Client: Which surface of the target does this antibody Fv cover?

Consultant: It covers a mostly helical face of an RNA-binding S4 domain-containing protein from Alphaproteobacteria, where arginines border a nonpolar patch. The structures are modelled and the effects on binding are computed from them, not measured.

Client: The target sequence is: MRRPEESPPERLRIDVWLWRARVARTRALAVGLVQSGHVRVNGQRVRAPGHGLKRGDVLTIALSAAVRVLRVAEFGERRGPAAEAQALFEELGDGDGRLA

The starting heavy (HC) and light (LC) chains, each numbered sequentially, are: VH: EVQLVQSGAEVKKPGASVKVSCKASGYTFTDYAMHWVRQAPGQGLEWIGYIIILFDVQTYARKFQGRVTMTADTSTSTVYMELSSLRSEDTAVYYCARNSEDELRLFEYWGQGTLVTVSS VL: DVQVTQSPSSLSASVGDRVTITCRSSQSLINYEGKNALSWYLHKPGKAPQLLIYEASTRASGVPDRFSGSGSGTDFTLTISSLQPEDFATYYCQQYLDYIFTFGQGTKVEIK

Here is the predicted structure of the unmutated complex.
Amino acid sequence: MRRPEESPPERLRIDVWLWRARVARTRALAVGLVQSGHVRVNGQRVRAPGHGLKRGDVLTIALSAAVRVLRVAEFGERRGPAAEAQALFEELGDGDGRLA
Amino acid sequence: EVQLVQSGAEVKKPGASVKVSCKASGYTFTDYAMHWVRQAPGQGLEWIGYIIILFDVQTYARKFQGRVTMTADTSTSTVYMELSSLRSEDTAVYYCARNSEDELRLFEYWGQGTLVTVSS
Amino acid sequence: DVQVTQSPSSLSASVGDRVTITCRSSQSLINYEGKNALSWYLHKPGKAPQLLIYEASTRASGVPDRFSGSGSGTDFTLTISSLQPEDFATYYCQQYLDYIFTFGQGTKVEIK
């Protein structure tokens, strides 16, 4: 519940981040997205839901309708509303279909 | 209202297989995982594994690896747990349990349990 | 794998007694979010288990105030402040630090 004052974490679990960033609606779906092989981090496929992301990591996420390419900007502290979630990443691949 | 309704009691011989069903209602079936937990007579609760239904991915406890298979039928909103090569030690009440929205690992809703008896 | 061990394995108590049950983990259960990944369940034969406490100290919905959880890291306690007739059951702690889960062996609370 209450956290002592300390430095921001250097890493956050990929399953938690996907949920906070609203890439996945539920924690279970975030875990499933990773475990099914739909996510690459810096070009490498990641299947471990506990994989530690760091700021600046580039995720390629294969969704049913689209591929999203996101750079991790922040971790946040909770799953907030959509505007708060959008602050956790920068969307890449704008318009040209190429990864950045 | 979330409800998990399991299939009825089973009596099996050693070496056979059993398949227990868990029919879900009251929520979007594919948004969640389903866990299975058992309790043998005189023993504690034991987690078996989960299936994440939308992606059809499973994680099993090491003890059950190779003997358990979990599947789902989205047309009937039903999860199945099949345990093979049954032994007397597998006699237990088997429960399905659904995770909470915010946490895969909290078992918020439970089925009524299915007694599986393995006897010669 | 992370192991959790409960104490005592059984106890006898009367209605109105204060009951404490401990759970010790083989490693810290503080997760990436700074929360303790430890829950408590109540189980009666013939009934489904019931979640009581999660995150070491948070009461699940509908759980009476007499149930409280405390502790952090490796040492945790479930307290029933005034035991009621419906509280005679077996209690389990469960660690959920990652995606492999383990239950303690259980503590049976019996009527004296």
């Amino acid at each position: 519940m209450r956290r002592p004052e300390e430095s921001p974490p250097e890493r956050l679990r990929i399953d938690v981040w996907l949920w906070r960033a609203r890439v996945a609606r539920t924690r279970a779906l975030a875990v499933g997205l990773v475990q099914s092989g739909h996510v690459r981090v810096n070009g490498q496929r990641v299947r471990a839901p506990g994989h530690g992301l760091k700021r600046g990591d580039v995720l390629t996420i294969a969704l049913s309708a689209a591929v999203r390419v996101l750079r991790v900007a922040e971790f946040g502290e909770r799953r907030g509303p959509a505007a708060e979630a959008q602050a956790l990443f920068e969307e890449l691949g704008d318009g040209d279909g190429r990864l950045a | 209202e979330v409800q998990l309704v399991q299939s009825g009691a089973e009596v099996k011989k050693p070496g056979a297989s059993v398949k227990v069903s868990c029919k879900a209602s009251g929520y979007t079936f594919t948004d969640y995982a389903m866990h299975w937990v058992r309790q043998a007579p005189g023993q504690g609760l034991e987690w078996i594994g989960y299936i994440i239904i939308l992606f059809d991915v499973q994680t099993y406890a090491r003890k059950f690896q190779g003997r358990v298979t979990m599947t789902a039928d989205t047309s009937t909103s039903t999860v199945y747990m099949e345990l093979s090569s049954l032994r007397s030690e597998d006699t237990a009440v088997y429960y399905c349990a659904r995770n909470s929205e915010d946490e895969l690992r909290l078992f918020e809703y439970w089925g009524q349990g299915t007694l599986v008896t393995v006897s010669s | 794998d992370v192991q959790v061990t409960q104490s005592p394995s059984s106890l006898s108590a009367s209605v109105g007694d204060r009951v404490t049950i401990t759970c010790r983990s083989s490693q810290s259960l503080i997760n990436y979010e700074g929360k303790n990944a430890l829950s408590w369940y109540l189980h009666k034969p013939g009934k489904a288990p019931q979640l009581l406490i999660y995150e070491a100290s948070t009461r699940a919905s509908g759980v009476p105030d007499r149930f409280s959880g405390s502790g952090s890291g490796t040492d945790f306690t479930l307290t029933i402040s005034s035991l009621q007739p419906e509280d005679f059951a077996t209690y389990y702690c469960q660690q959920y630090l990652d995606y492999i889960f383990t239950f303690g062996q259980g503590t049976k609370v019996e009527i004296k």

What happens in the first round, with HC E101W and LC Y99M?

Consultant: Predicted affinity decreases, so the start remains the running best. HC Trp101 gains packing against target Trp19 and Arg79, but LC Met99 gives up the tyrosine's contact with target Pro49, and the salt bridge from LC Asp98 to target Arg13 disappears. These losses may outweigh the gain.

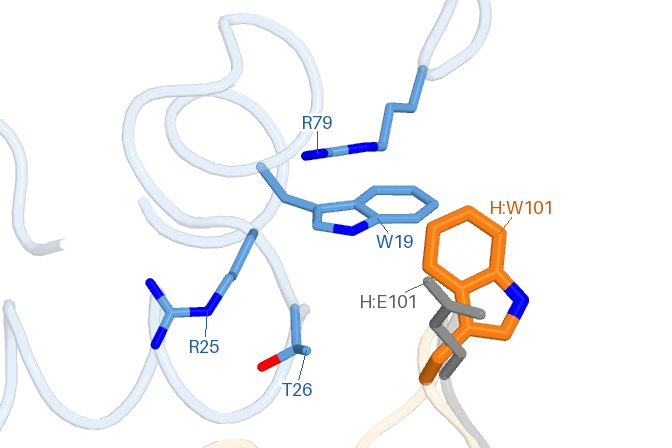
HC E101W is shown with the old side chain gray, the new one orange, and target Trp19, Arg25, Thr26 and Arg79 blue. Only one of the repeated predictions is pictured each time, with dashes for its possible hydrogen bonds; the text counts only contacts that most of the models share.

Client: What about HC Y32F?

Consultant: It is predicted to be harmless, without benefit, and is not kept. Either ring only grazes target Ala28, suggesting that the hydroxyl contributes little.

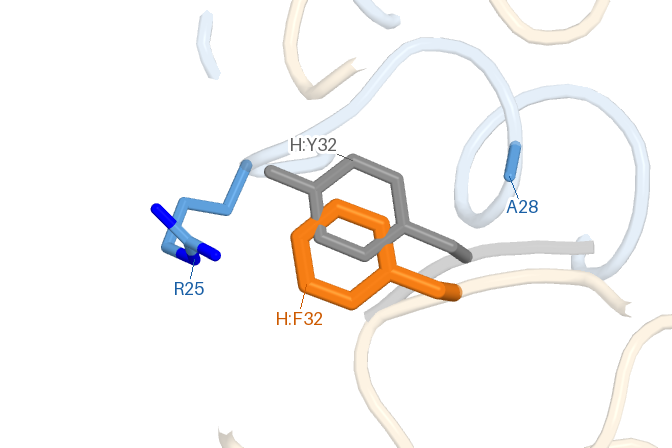
HC Y32F is shown with target Arg25 and Ala28.

Client: And HC F55I with HC T59L?

Consultant: This is a far poorer predicted binder. HC Phe55 originally lies across target Leu29, Gly32, Leu33, Ser36 and His38, while HC Thr59 hydrogen-bonds to target Gln35. The variant cannot be placed reliably, so losing the ring and the hydroxyl is only a plausible explanation.

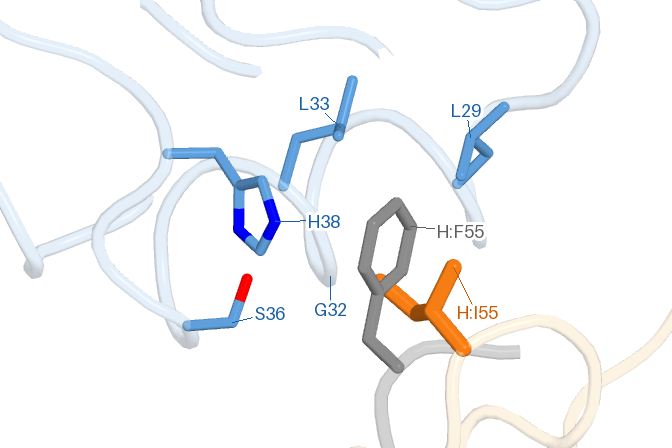
HC F55I is shown with target Leu29, Gly32, Leu33, Ser36 and His38.

Client: How does HC E103D fare?

Consultant: It is expected to reduce affinity. The glutamate forms a salt bridge with target Arg27, whereas aspartate, one methylene shorter, makes no lasting contact. In this background, reach appears to matter.

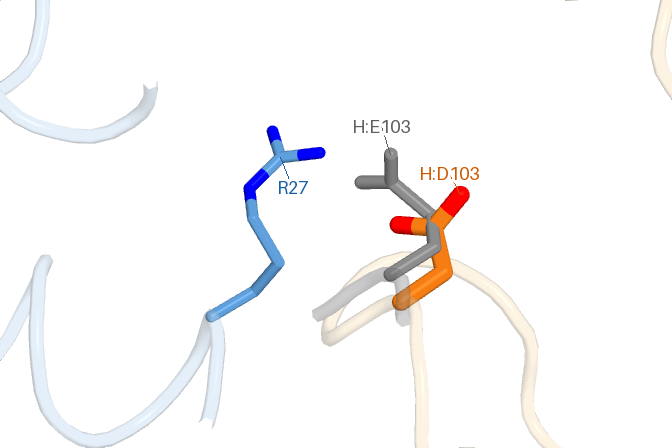
HC E103D is shown with target Arg27.

Client: What comes of HC N99S with LC E33D?

Consultant: Predicted affinity increases, and this becomes the running best. HC residue 99 skims target Ala28 before and after. LC Asp33 loses the glutamate's salt bridge to target Arg20, while HC Glu101 gains a backbone-to-backbone hydrogen bond with target Arg27. Perhaps CDR-H3 settles better, but neither substitution can be credited alone.

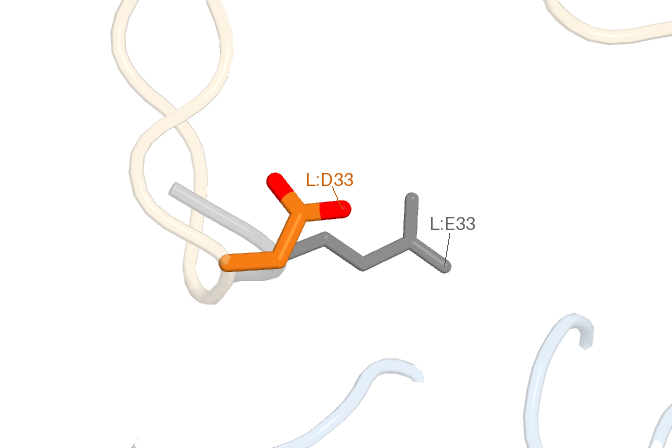
LC E33D is shown with the old binder overlaid on the new pose and no target residue near enough to draw.

Client: Building on that, what do HC Y50D and HC I52N do?

Consultant: They are predicted to weaken binding and are dropped. HC Asp50 loses the tyrosine's hydrogen bond to target Gln35. HC Asn52 trades isoleucine's packing against target Ala28, Val31 and Gly32 for a hydrogen bond to the Ala28 backbone, probably a poor exchange on a nonpolar surface.

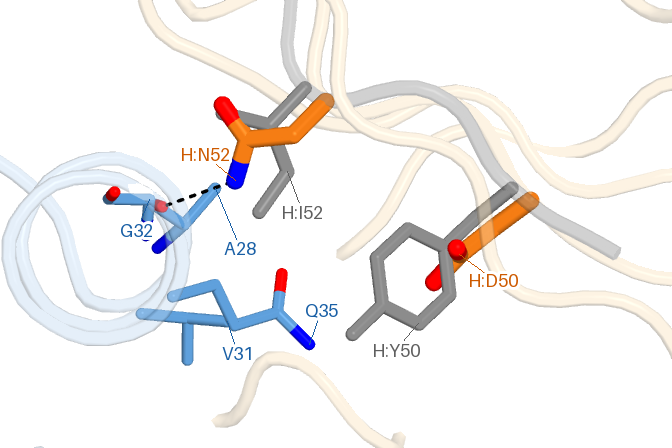
HC I52N and HC Y50D are shown with target Ala28, Val31, Gly32 and Gln35.

Client: And HC I52L alone?

Consultant: Predicted affinity decreases sharply. Leucine still meets target Ala28 and Val31 but loses Gly32. Its branch lies farther from the backbone than isoleucine's and may fit this helix badly, though the contacts hardly explain so large an effect.

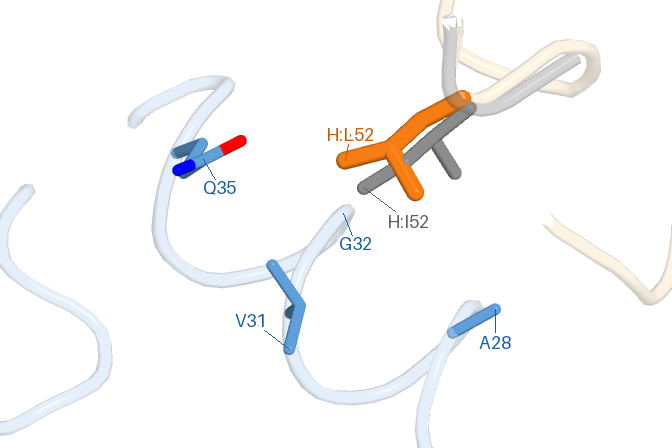
HC I52L is shown with target Ala28, Val31, Gly32 and Gln35.

Client: What does the round with LC F101T give?

Consultant: It gives a better predicted binder, which becomes the running best. Neither phenylalanine nor threonine at this CDR-L3 position holds a contact with the target, so the contacts offer no explanation. An indirect effect on loop packing is possible.

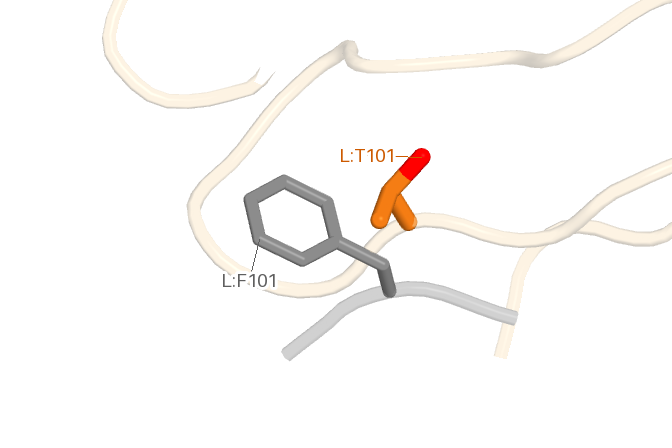
LC F101T is shown with no target residue near enough to draw.

Client: How about HC F55L with HC E103F?

Consultant: The pair is predicted to be very harmful. HC Leu55 retains target Gly32 and Leu33 but no longer covers Leu29, Ser36 or His38. HC Phe103 merely brushes target Arg27, with no charge to sustain the salt bridge. Both losses probably contribute.

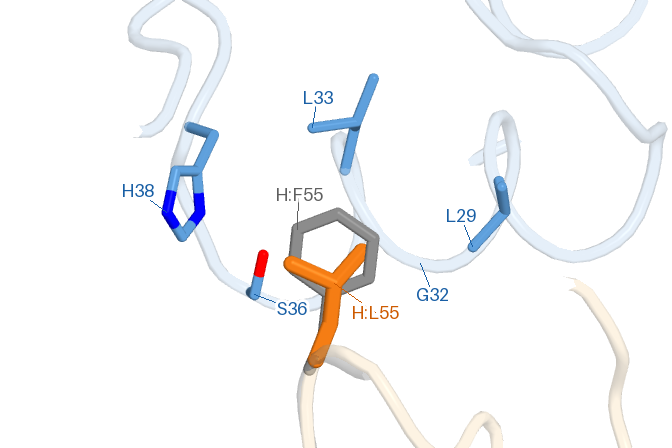
HC F55L is shown with target Leu29, Gly32, Leu33, Ser36 and His38.

Client: And LC A60E?

Consultant: Predicted affinity is essentially unchanged, and the running best stands. This CDR-L2 position makes no persistent target contact with either side chain, so the added charge apparently finds no partner.

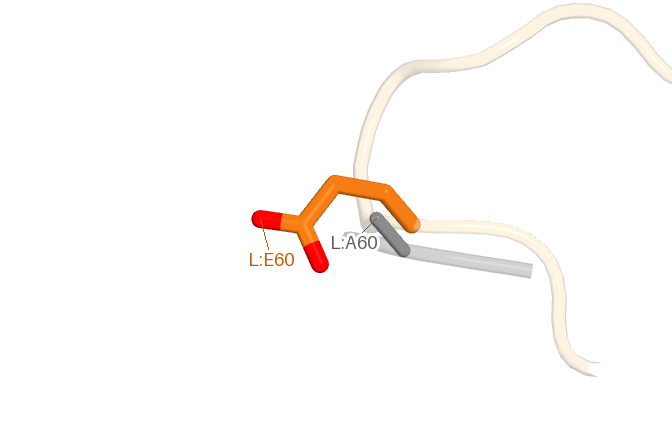
LC A60E is shown with no target residue within drawing range.

Client: What follows from LC Y32L with LC Y99F?

Consultant: They are expected to reduce affinity. LC Tyr32 rests against target Leu12, Arg13 and Val16 and hydrogen-bonds to Arg27. Leucine picks up target Arg11 but loses Val16 and that bond. LC Phe99 preserves the packing against target Pro49, making LC position 32 the likelier cause, though it is not isolated.

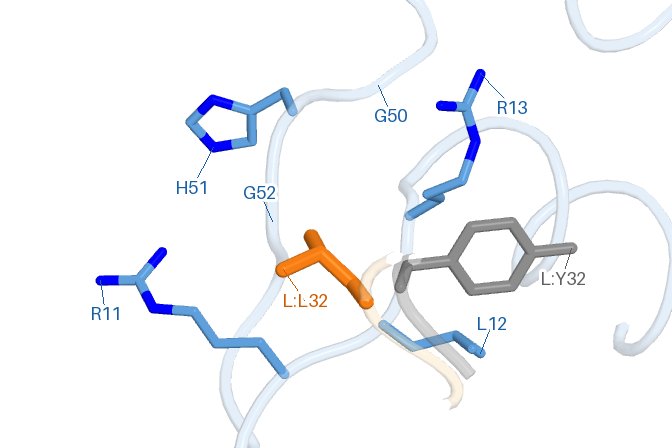
LC Y32L is shown with the old binder overlaid on the new pose, near target Arg11, Leu12 and Arg13.

Client: What about HC E101D?

Consultant: It is predicted to be neutral and is not carried forward. Aspartate loses the glutamate's salt bridge to target Arg25 but keeps the backbone hydrogen bond with target Arg27, so that bridge seems dispensable.

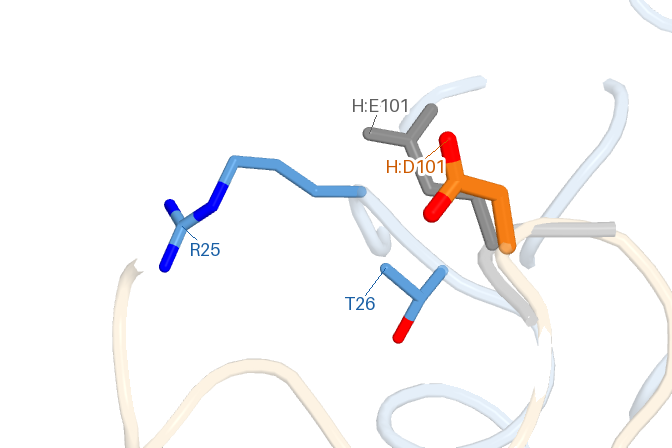
HC E101D is shown with target Arg25 and Thr26.

Client: And HC F55K with HC L104D?

Consultant: They are predicted to weaken binding greatly. Of the ring's target partners, HC Lys55 keeps only Gly32 and Leu33. HC Asp104 still meets target Ala28 and Val31, as leucine does, but brings a negative charge near target Asp15. Charges are probably costly on this nonpolar patch, and LC Tyr32 also loses its hydrogen bond to target Arg27.

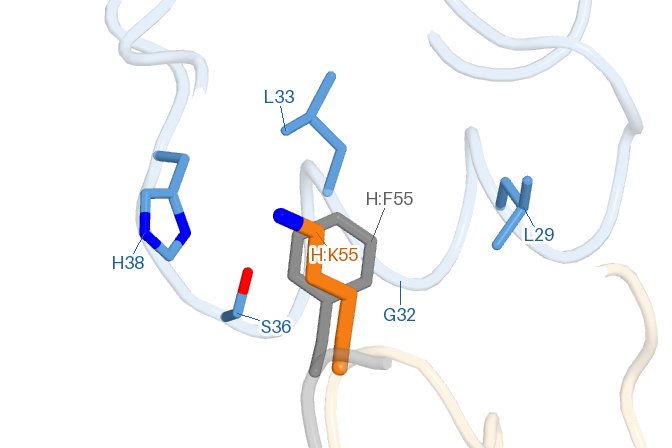
HC F55K is shown with target Leu29, Gly32, Leu33, Ser36 and His38.

Client: How do HC S99D and HC E103D fare together?

Consultant: Predicted affinity holds about level, so neither is kept. HC residue 99 still only skims target Ala28, and HC Asp103 again loses the salt bridge to target Arg27. Since HC E103D alone is predicted to be harmful in the starting design, HC Asp99 or the changed background may compensate. The contacts do not show how.

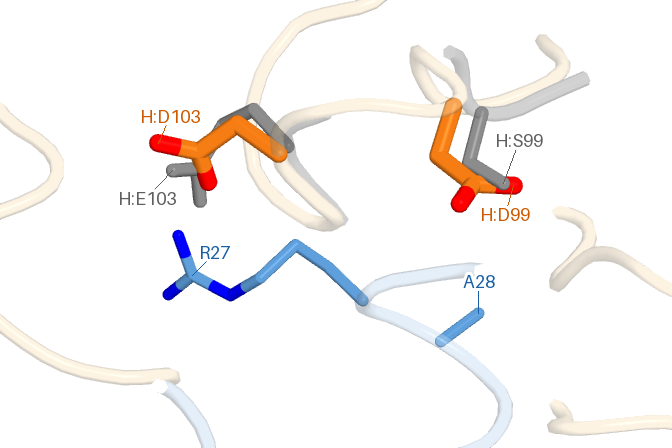
HC E103D and HC S99D are shown with target Arg27 and Ala28.

Client: What of HC Y50W with HC L104H?

Consultant: The result is a much poorer predicted binder. HC Trp50 leans on target Val31 instead of hydrogen-bonding to Gln35, and HC Thr59 loses its bond to that glutamine too. HC His104 keeps target Ala28 but loses Val31. The bulkier rings may disturb the fit along the helix.

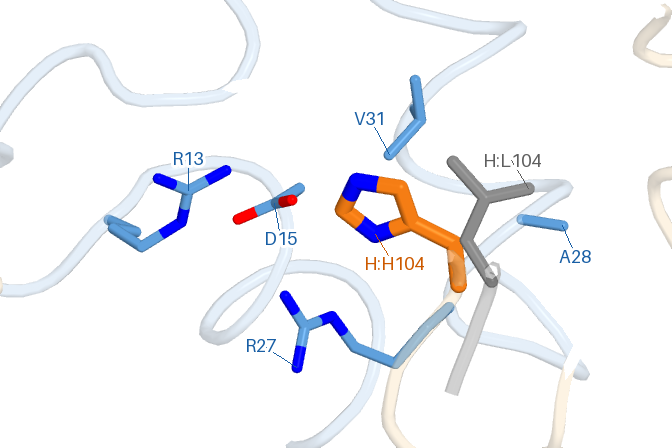
HC L104H is shown with target Arg13, Asp15, Arg27, Ala28 and Val31.

Client: And HC D31S with HC I52S?

Consultant: Predicted affinity decreases. HC Ser31 keeps the backbone hydrogen bond to target Thr26, but the salt bridge to target Arg25 becomes a hydrogen bond. HC Ser52 only grazes target Ala28 and Gly32 and loses Val31. Reduced charge attraction and looser packing could each be responsible.

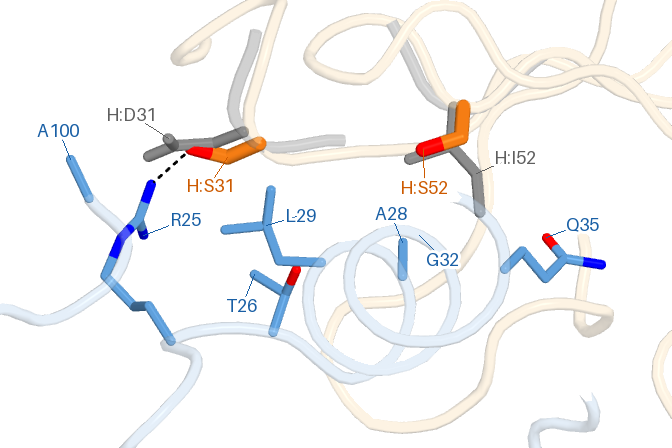
HC D31S and HC I52S are shown with target Arg25, Thr26, Ala28 and Gly32.

Client: Which design is best overall?

Consultant: The one carrying HC N99S, LC E33D and LC F101T, a far better predicted binder than the start: VH: EVQLVQSGAEVKKPGASVKVSCKASGYTFTDYAMHWVRQAPGQGLEWIGYIIILFDVQTYARKFQGRVTMTADTSTSTVYMELSSLRSEDTAVYYCARSSEDELRLFEYWGQGTLVTVSS VL: DVQVTQSPSSLSASVGDRVTITCRSSQSLINYDGKNALSWYLHKPGKAPQLLIYEASTRASGVPDRFSGSGSGTDFTLTISSLQPEDFATYYCQQYLDYITTFGQGTKVEIK

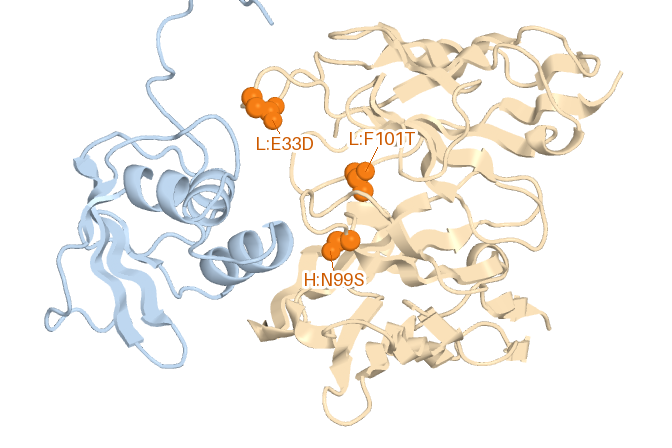
The whole final complex is shown with the target pale blue, the binder pale orange, and side chains that differ from the start as orange spheres.

Client: So what does this target want from a binder?

Consultant: The predictions favor closely fitting nonpolar side chains over the target surface from Ala28 to His38: isoleucine at HC 52, a phenylalanine ring at HC 55 and leucine at HC 104. Around these, they favor hydrogen bonds from HC Tyr50 and Thr59 to target Gln35, and from LC Tyr32 to target Arg27. Acidic HC Asp31, HC Glu103 and LC Asp98 pair with target Arg25, Arg27 and Arg13, respectively, although not every salt bridge appears necessary. Much of this evidence comes from paired substitutions, so individual roles remain inferences.

The predictions also favor HC Ser99 together with LC Asp33, and threonine at LC 101, despite little direct contact. They argue against putting charged or small polar residues on the nonpolar patch, placing an acid beside target Asp15, and assuming that leucine can stand in for isoleucine.